The target is a nucleotidyltransferase domain-containing protein from a Planctomycetota bacterium: MQNISSVNELLNELKERLAATYGDRLDAVVLFGSEVRGDARADSDIDLLVVLRGPMDDYGIELERSLAAVYPVALRVERRVSVKLLGRRDYEQGDSPLVREVRRTGVAA

The starting design is a minibinder of 81 residues: MLEEAFEEVIEEFADEAREAGMSEKMVEAIEKEAKNAWRWLRYESEKNPDKSEEEIIESFRDELSDILELFKIWVRRKRQQ

Co-folded model of the target and the binder:
């Protein structure tokens, strides 16, 4: 049986690193995918949607920043941390399949 | 070969990304992350032998499709500014 407390501790650590990177721009860190569906294995990816306030001037630069922030945790726990980025307005109002799924089933840190 | 299929998926992604307006620098950055993701997927495959090569490739294709979907949302937002 998965211990939900240890997943929450990991998620909190990931959020702390992302908050150090983005400061006030960080709106939310949302866990989705297999961890929230309940079919994750111990070595399944950890899927995060990182929601930012304000405009993103360069999507690629922001993605690289997020990946750098989470990489040390991924190495320590030997699980890939997958990051996807989205602006707050698009997260709240978007109608694409991925965004709707994460809003419906994701767990905010 | 699994490695050849992986490279084909990256090339398909790069073509679609360029058509959507992704810069060469961004395509290169995502290709680097895709190769890193590939190494993790191979590691997972070795630990979970009931996953087929086809499942691994489709999971990887889905990942790149999600990235492209979010990039297109960002491009649309940029155009509105």
């Amino acid at each position: 049986m998965q211990n939900i407390s240890s997943v929450n501790e990991l998620l909190n650590e990931l959020k702390e690193r992302l908050a150090a990177t983005y400061g006030d721009r960080l709106d939310a860190v949302v866990l989705f995918g297999s961890e929230v569906r309940g079919d994750a294995r111990a070595d399944s990816d950890i899927d995060l949607l990182v929601v930012l306030r304000g405009p993103m001037d360069d999507y690629g630069i922001e993605l690289e920043r997020s990946l750098a922030a989470v990489y040390p945790v991924a190495l320590r726990v030997e699980r890939r941390v997958s990051v996807k980025l989205l602006g707050r307005r698009d997260y709240e109002q978007g109608d694409s399949p991925l965004v709707r799924e994460v809003r419906r089933t994701g767990v905010a840190a | 070969m699994l490695e050849e299929a992986f490279e084909e998926v990256i090339e398909e992604f790069a073509d679609e990304a360029r058509e959507a307006g992704m810069s060469e620098k961004m395509v290169e950055a995502i290709e680097k992350e895709a190769k890193n993701a590939w190494r993790w997927l191979r590691y997972e495959s070795e630990k979970n032998p009931d996953k087929s090569e086809e499942e691994i490739i489709e999971s990887f294709r889905d990942e790149l499709s999600d990235i492209l979907e979010l990039f297109k949302i960002w491009v649309r937002r940029k155009r509105q500014q």

The site mixes hydrophobic and charged surfaces. Binder helix 3 lies against target M56, Y59, L86 and L98 and forms salt bridges with target R80, K84 and D90. Binder helix 2 runs past target G60, L67 and R80 toward an acidic loop carrying D43 and D45. Every structure and binding outcome here is predicted by computation, and none is measured. Each variant is built on the current lead, at first the starting design, and compared with it.

Do E to V at position 33 and I to K at position 73 cost us any binding? Binder E33 rests on target L67, and binder I73 on target L86 and D90. Yes, predicted binding falls, and the starting design stays. The variant has no reliable docked structure. Putting a charge beside target L86 may be unfavorable, but the effects of the two substitutions cannot be separated.

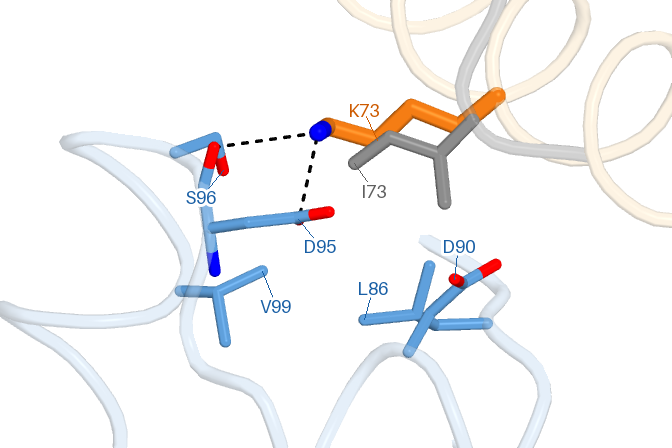
I to K at position 73, with the old side chain gray, the new one orange, and target L86, D90, D95, S96 and V99 blue. These views use one predicted model apiece and draw its polar contacts as dashes; only those that persist from model to model count as bonds in the text.

Does A to V at position 29 make the binder stick better? This helix 2 alanine only grazes target E64. Yes, predicted binding improves. Valine packs against E64, probably because its extra methyl groups span a gap that alanine leaves open. This variant becomes the current lead.

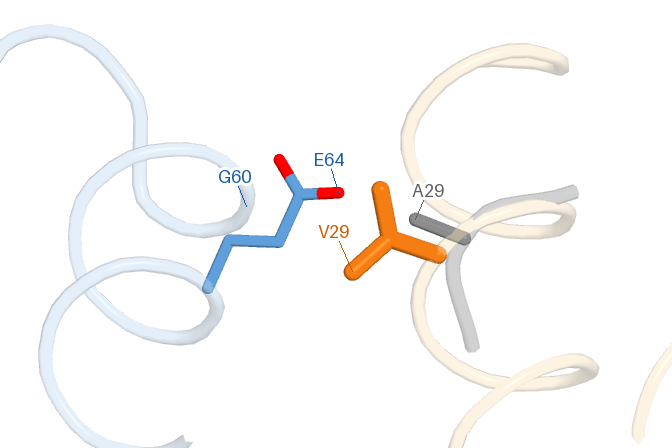
A to V at position 29, near target G60 and E64.

Is the binder better, worse or equivalent with I to Q at position 67? The isoleucine, on helix 3, leans on target K84. The prediction is about equivalent, so the isoleucine stays. Glutamine keeps that contact and adds hydrogen bonds to target Y59 and the backbone of target V83. These may only repay the cost of taking a polar amide out of water.

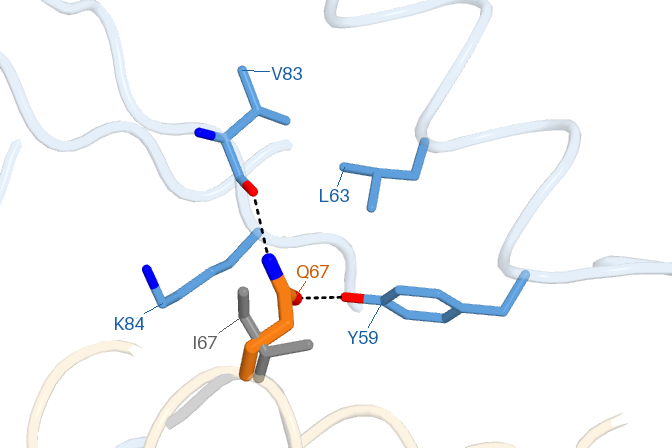
I to Q at position 67, among target Y59, L63, V83 and K84.

Up, down or flat: where does binding go after K to F at position 25? This helix 2 lysine has no consistent partner on the target. Predicted binding goes down, and the variant is dropped. Phenylalanine does reach target G60 and I61, so the contacts do not explain the decline.

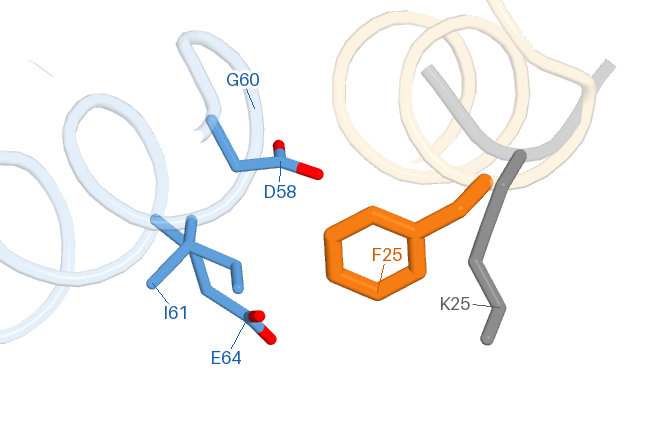
K to F at position 25, with target D58, G60, I61 and E64.

Is there a price for D to Y at position 66? The aspartate, on helix 3, sits against target L98. Yes, modelled binding weakens, and the current lead stands. Tyrosine still touches L98, but contacts shift elsewhere: binder I67 leaves target K84, while binder L70 gains target Y59 and binder W74 gains target D57. The larger ring may nudge the helix into a less favorable position.

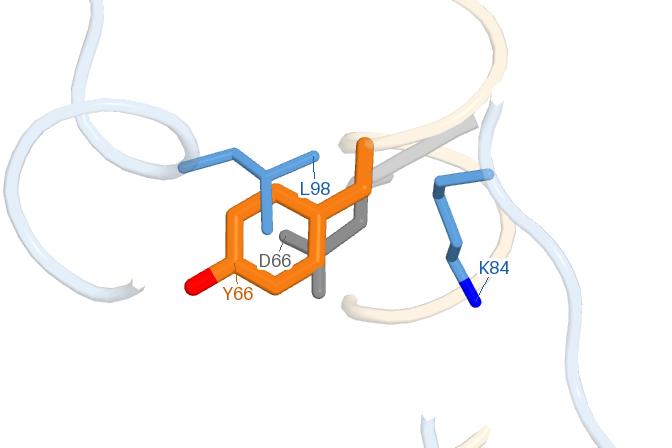
D to Y at position 66, beside target K84 and L98.

Do A to Y at position 37 and R to M at position 77 tighten the binder's hold? Binder A37 touches target R80, while binder R77 lies against target R89 and forms a salt bridge with target D90. No, predicted binding is far worse, and neither substitution is kept. The binder can no longer be placed with confidence. Tyrosine could crowd R80, and methionine cannot form the salt bridge, so either or both may be responsible.

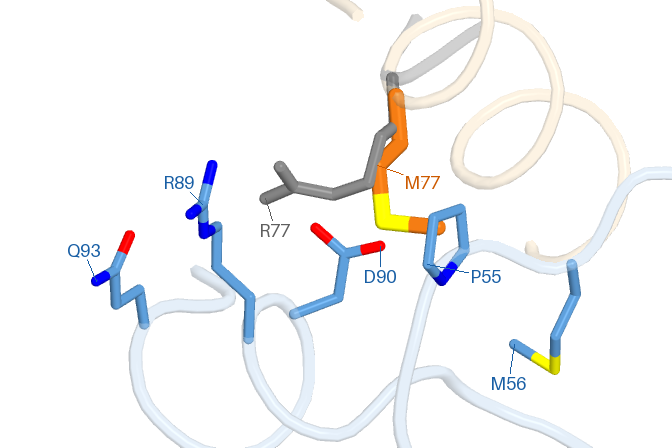
R to M at position 77, with target P55, M56, R89, D90 and Q93.

How does L to W at position 70 compare: better, worse or equivalent? The leucine, in the middle of helix 3, nestles against target K84, L86 and L98. It is predicted to be a far worse binder, so leucine stays. Tryptophan keeps those partners and reaches target L49, V99 and V102. However, binder D66 loses target L98, binder I67 loses target K84, and binder E69 loses its hydrogen bond to target S96. The bulky ring seems to gain its contacts by prying its neighbors away.

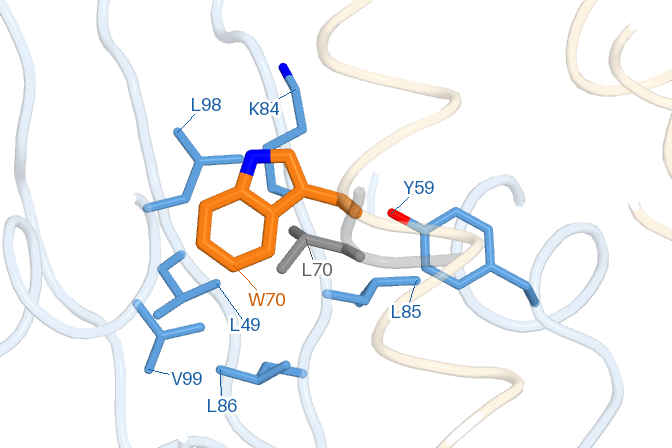
L to W at position 70, among target L49, Y59, K84, L86, L98 and V99.

Does binding rise, fall or stay flat after W to S at position 40? This helix 2 tryptophan spreads over target A74, L75, E78, R79 and R80. Predicted binding rises, and the serine joins V29 in the current lead. It forms a hydrogen bond with target D45, and binder Y43 now meets target D43, although binder A37 and E63 lose contacts with target R80 and S82, respectively. A small polar side chain may let the helix settle more comfortably against the acidic loop.

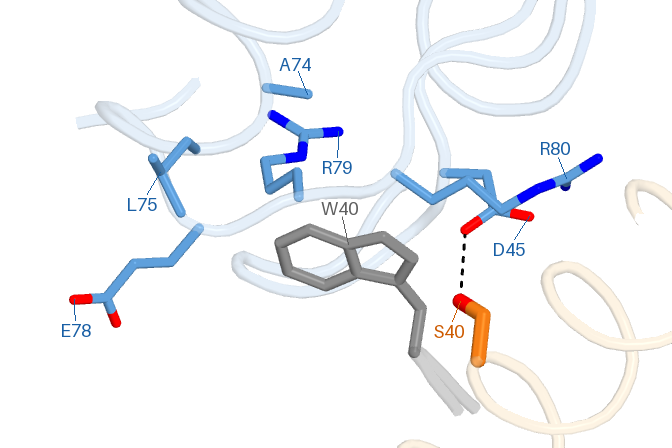
W to S at position 40, with target D45, A74, L75, E78, R79 and R80.

Do we give up any binding with E to H at position 63 and E to R at position 69? Binder E63 forms salt bridges with target R80 and K84, and binder E69 hydrogen-bonds to target S96 and the backbone of target L98. Yes, the predicted loss is large, and both glutamates stay. No dependable bound structure emerges. Histidine lacks the negative charge, and arginine donates hydrogen bonds where glutamate accepts them, so either substitution could contribute.

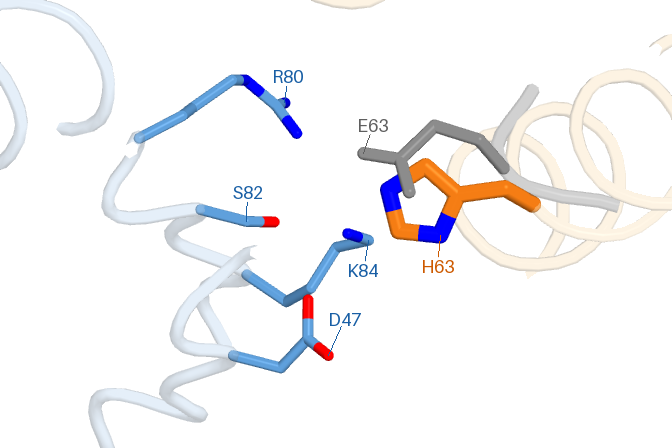
E to H at position 63, laid onto the earlier design's pose, with target D47, R80, S82 and K84.

Does W to L at position 74 help the binder stick? This helix 3 tryptophan covers target M56, D58 and Y59 and hydrogen-bonds to the M56 backbone. No, computed binding is far worse, and the variant is set aside. Its position on the target is uncertain. Leucine has neither a broad ring nor a side-chain hydrogen bond donor, which suggests that being hydrophobic is not enough here.

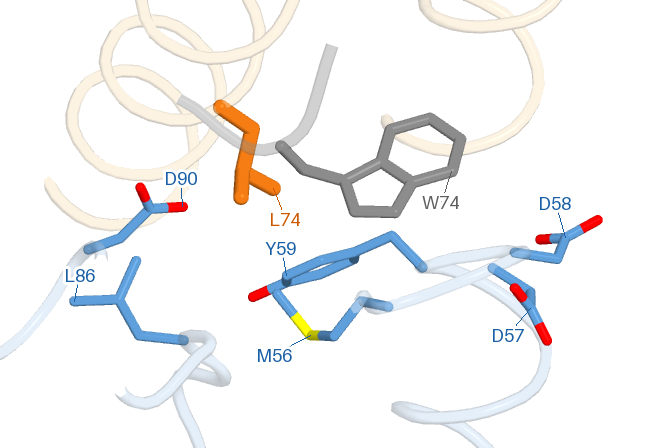
W to L at position 74, with target M56, D57, D58, Y59, L86 and D90.

Better, worse or equivalent: what does M to I at position 26 give? The methionine, early in helix 2, contacts target Y59 and G60. It gives a worse binder in the prediction, so methionine stays. Isoleucine merely brushes target D58, and binder E33 loses target L67. A shorter, branched side chain probably cannot match methionine's flexible reach.

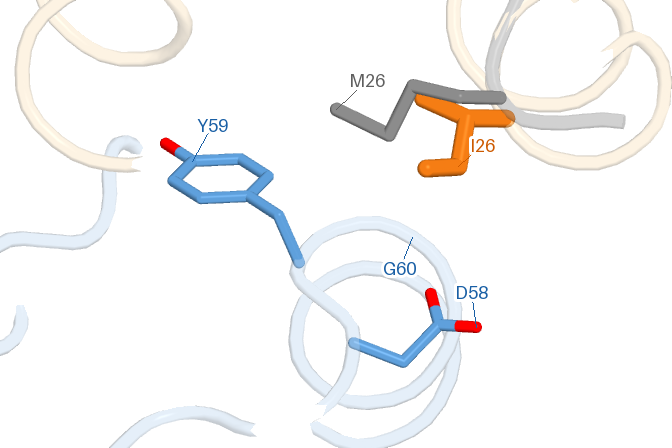
M to I at position 26, near target D58, Y59 and G60.

Is binding up, down or flat with R to K at position 77? This helix 3 arginine pairs with target D90 and lies against target R89 despite their like charges. Predicted binding is sharply down, and arginine is retained. Lysine preserves the salt bridge but loses the R89 contact, and new contacts elsewhere do not compensate. Charge alone appears insufficient, and arginine's flat guanidinium group may supply packing or geometry that lysine cannot.

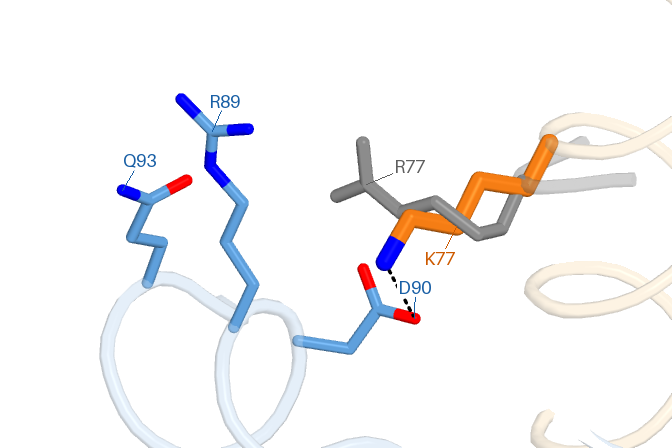
R to K at position 77, beside target R89, D90 and Q93.

Does E to Q at position 63 cost anything? This helix 3 glutamate bridges to target R80 and K84, though it also sits near the negative target D47. Yes, a great deal of predicted binding is lost, and the current lead is unchanged. Glutamine finds no lasting contact, and farther along the helix, binder W74 loses its hydrogen bond to target M56. Since glutamine is nearly the same size as glutamate, the missing charge is the likely cause.

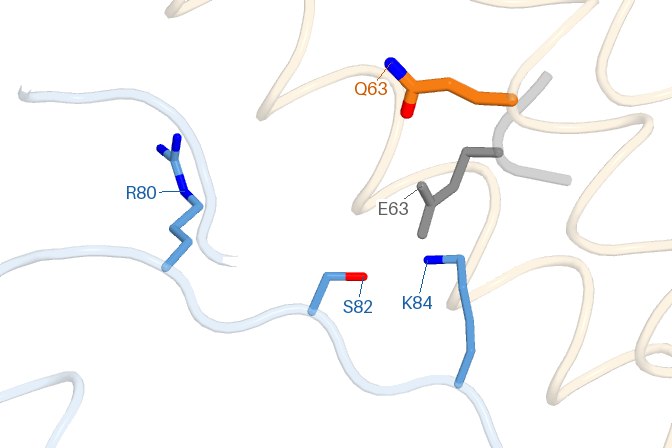
E to Q at position 63, with target R80, S82 and K84.

Does the binder hold on better with W to Y at position 74? The tryptophan rests on target M56, D58 and Y59, with a hydrogen bond to the M56 backbone. No, modelled binding is worse, so tryptophan stays. Tyrosine keeps the same packing partners but hydrogen-bonds to the backbone of target D57 and Y59 instead. The setback is smaller than with leucine, suggesting that an aromatic ring with a polar group does part of tryptophan's job.

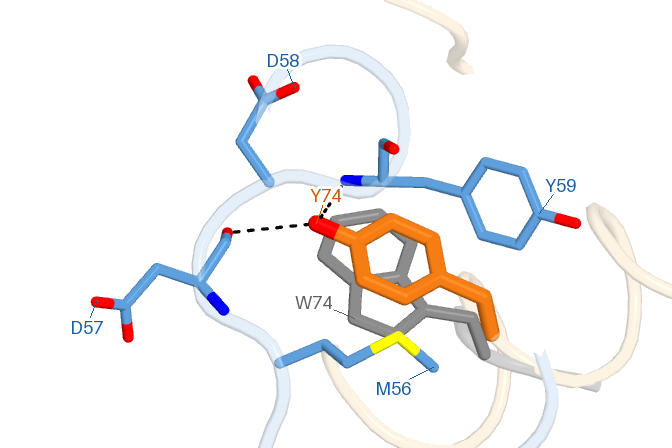
W to Y at position 74, against target M56, D57, D58 and Y59.

Do Y to K at position 43 and N to Y at position 48 make a better, worse or equivalent binder? Binder Y43, on helix 2, touches target D43, and binder N48, in the following loop, touches target R41. The prediction is a better binder, and both substitutions enter the current lead. The new lysine only skims target D43 and E78, the new tyrosine lies against R41, and binder K47 gains a salt bridge with D43. Positive charge may suit the acidic loop, and aromatic rings often pair well with arginine, but neither substitution can be credited alone.

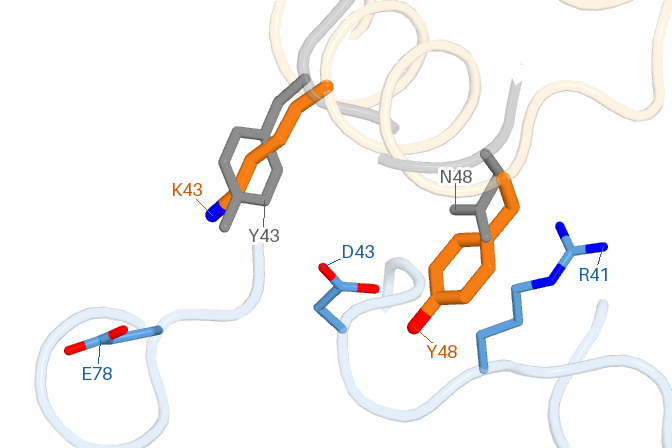
Y to K at position 43 and N to Y at position 48, with target R41, D43 and E78.

Up, down or flat after F to L at position 71? In the current lead, this helix 3 phenylalanine makes no persistent contact with the target. Predicted binding goes up, and the substitution is kept. Leucine packs against target Y59, binder E33 gains target L63, and binder E69 gains packing and a backbone hydrogen bond with target L98, while binder E44 loses a salt bridge with target R41. The smaller side chain may allow helix 3 to seat more snugly.

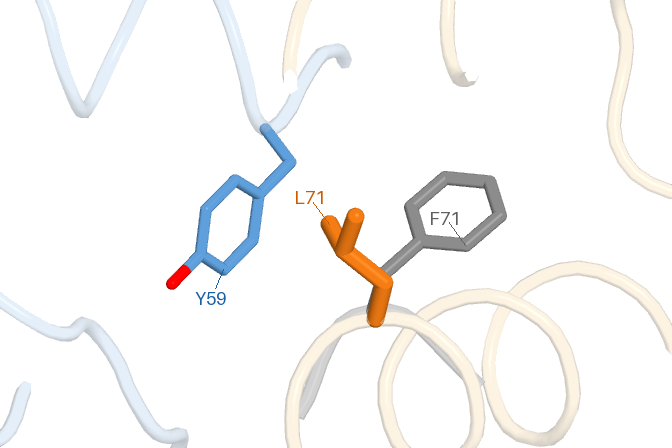
F to L at position 71, beside target Y59.

That variant is the best design overall, with a confidently modelled interface and far better predicted binding than the start. It carries A to V at position 29, W to S at position 40, Y to K at position 43, N to Y at position 48 and F to L at position 71.

Its sequence is: MLEEAFEEVIEEFADEAREAGMSEKMVEVIEKEAKNAWRSLRKESEKYPDKSEEEIIESFRDELSDILELLKIWVRRKRQQ

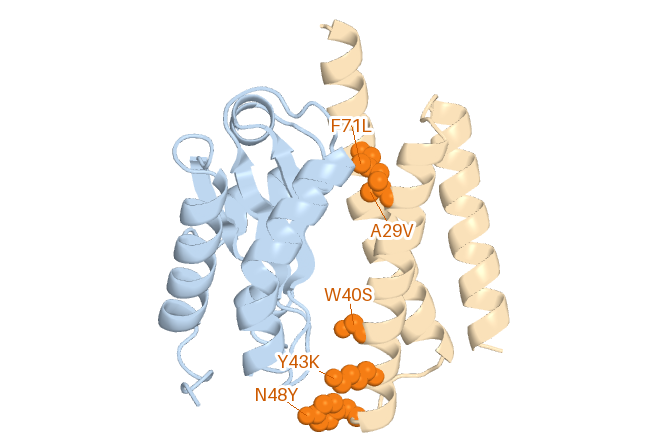
The final complex, with the target pale blue, the binder pale orange, and side chains that differ from the start as orange spheres.

The predictions favor a binder anchored by helix 3. They call for a negative charge at position 63 facing target K84, a leucine-sized side chain at 70 against target L98, tryptophan at 74 over target M56 and Y59, and arginine at 77 paired with target D90. Leucine is preferred to phenylalanine at 71. Binder E69 and I73 also sit in the interface, though neither is tested alone.

On helix 2, the predictions favor methionine's reach at 26, valine over alanine at 29, and a small polar residue at 40 near target D45. Lysine at 43 and tyrosine at loop position 48 are favored as a pair.

They argue against neutralizing binder position 63, replacing W74 or R77 even with similar residues, and placing large aromatic rings at 25, 66 or 70. On this target, extra contacts alone do not ensure better predicted binding, so judge each substitution also by what happens to its neighbors.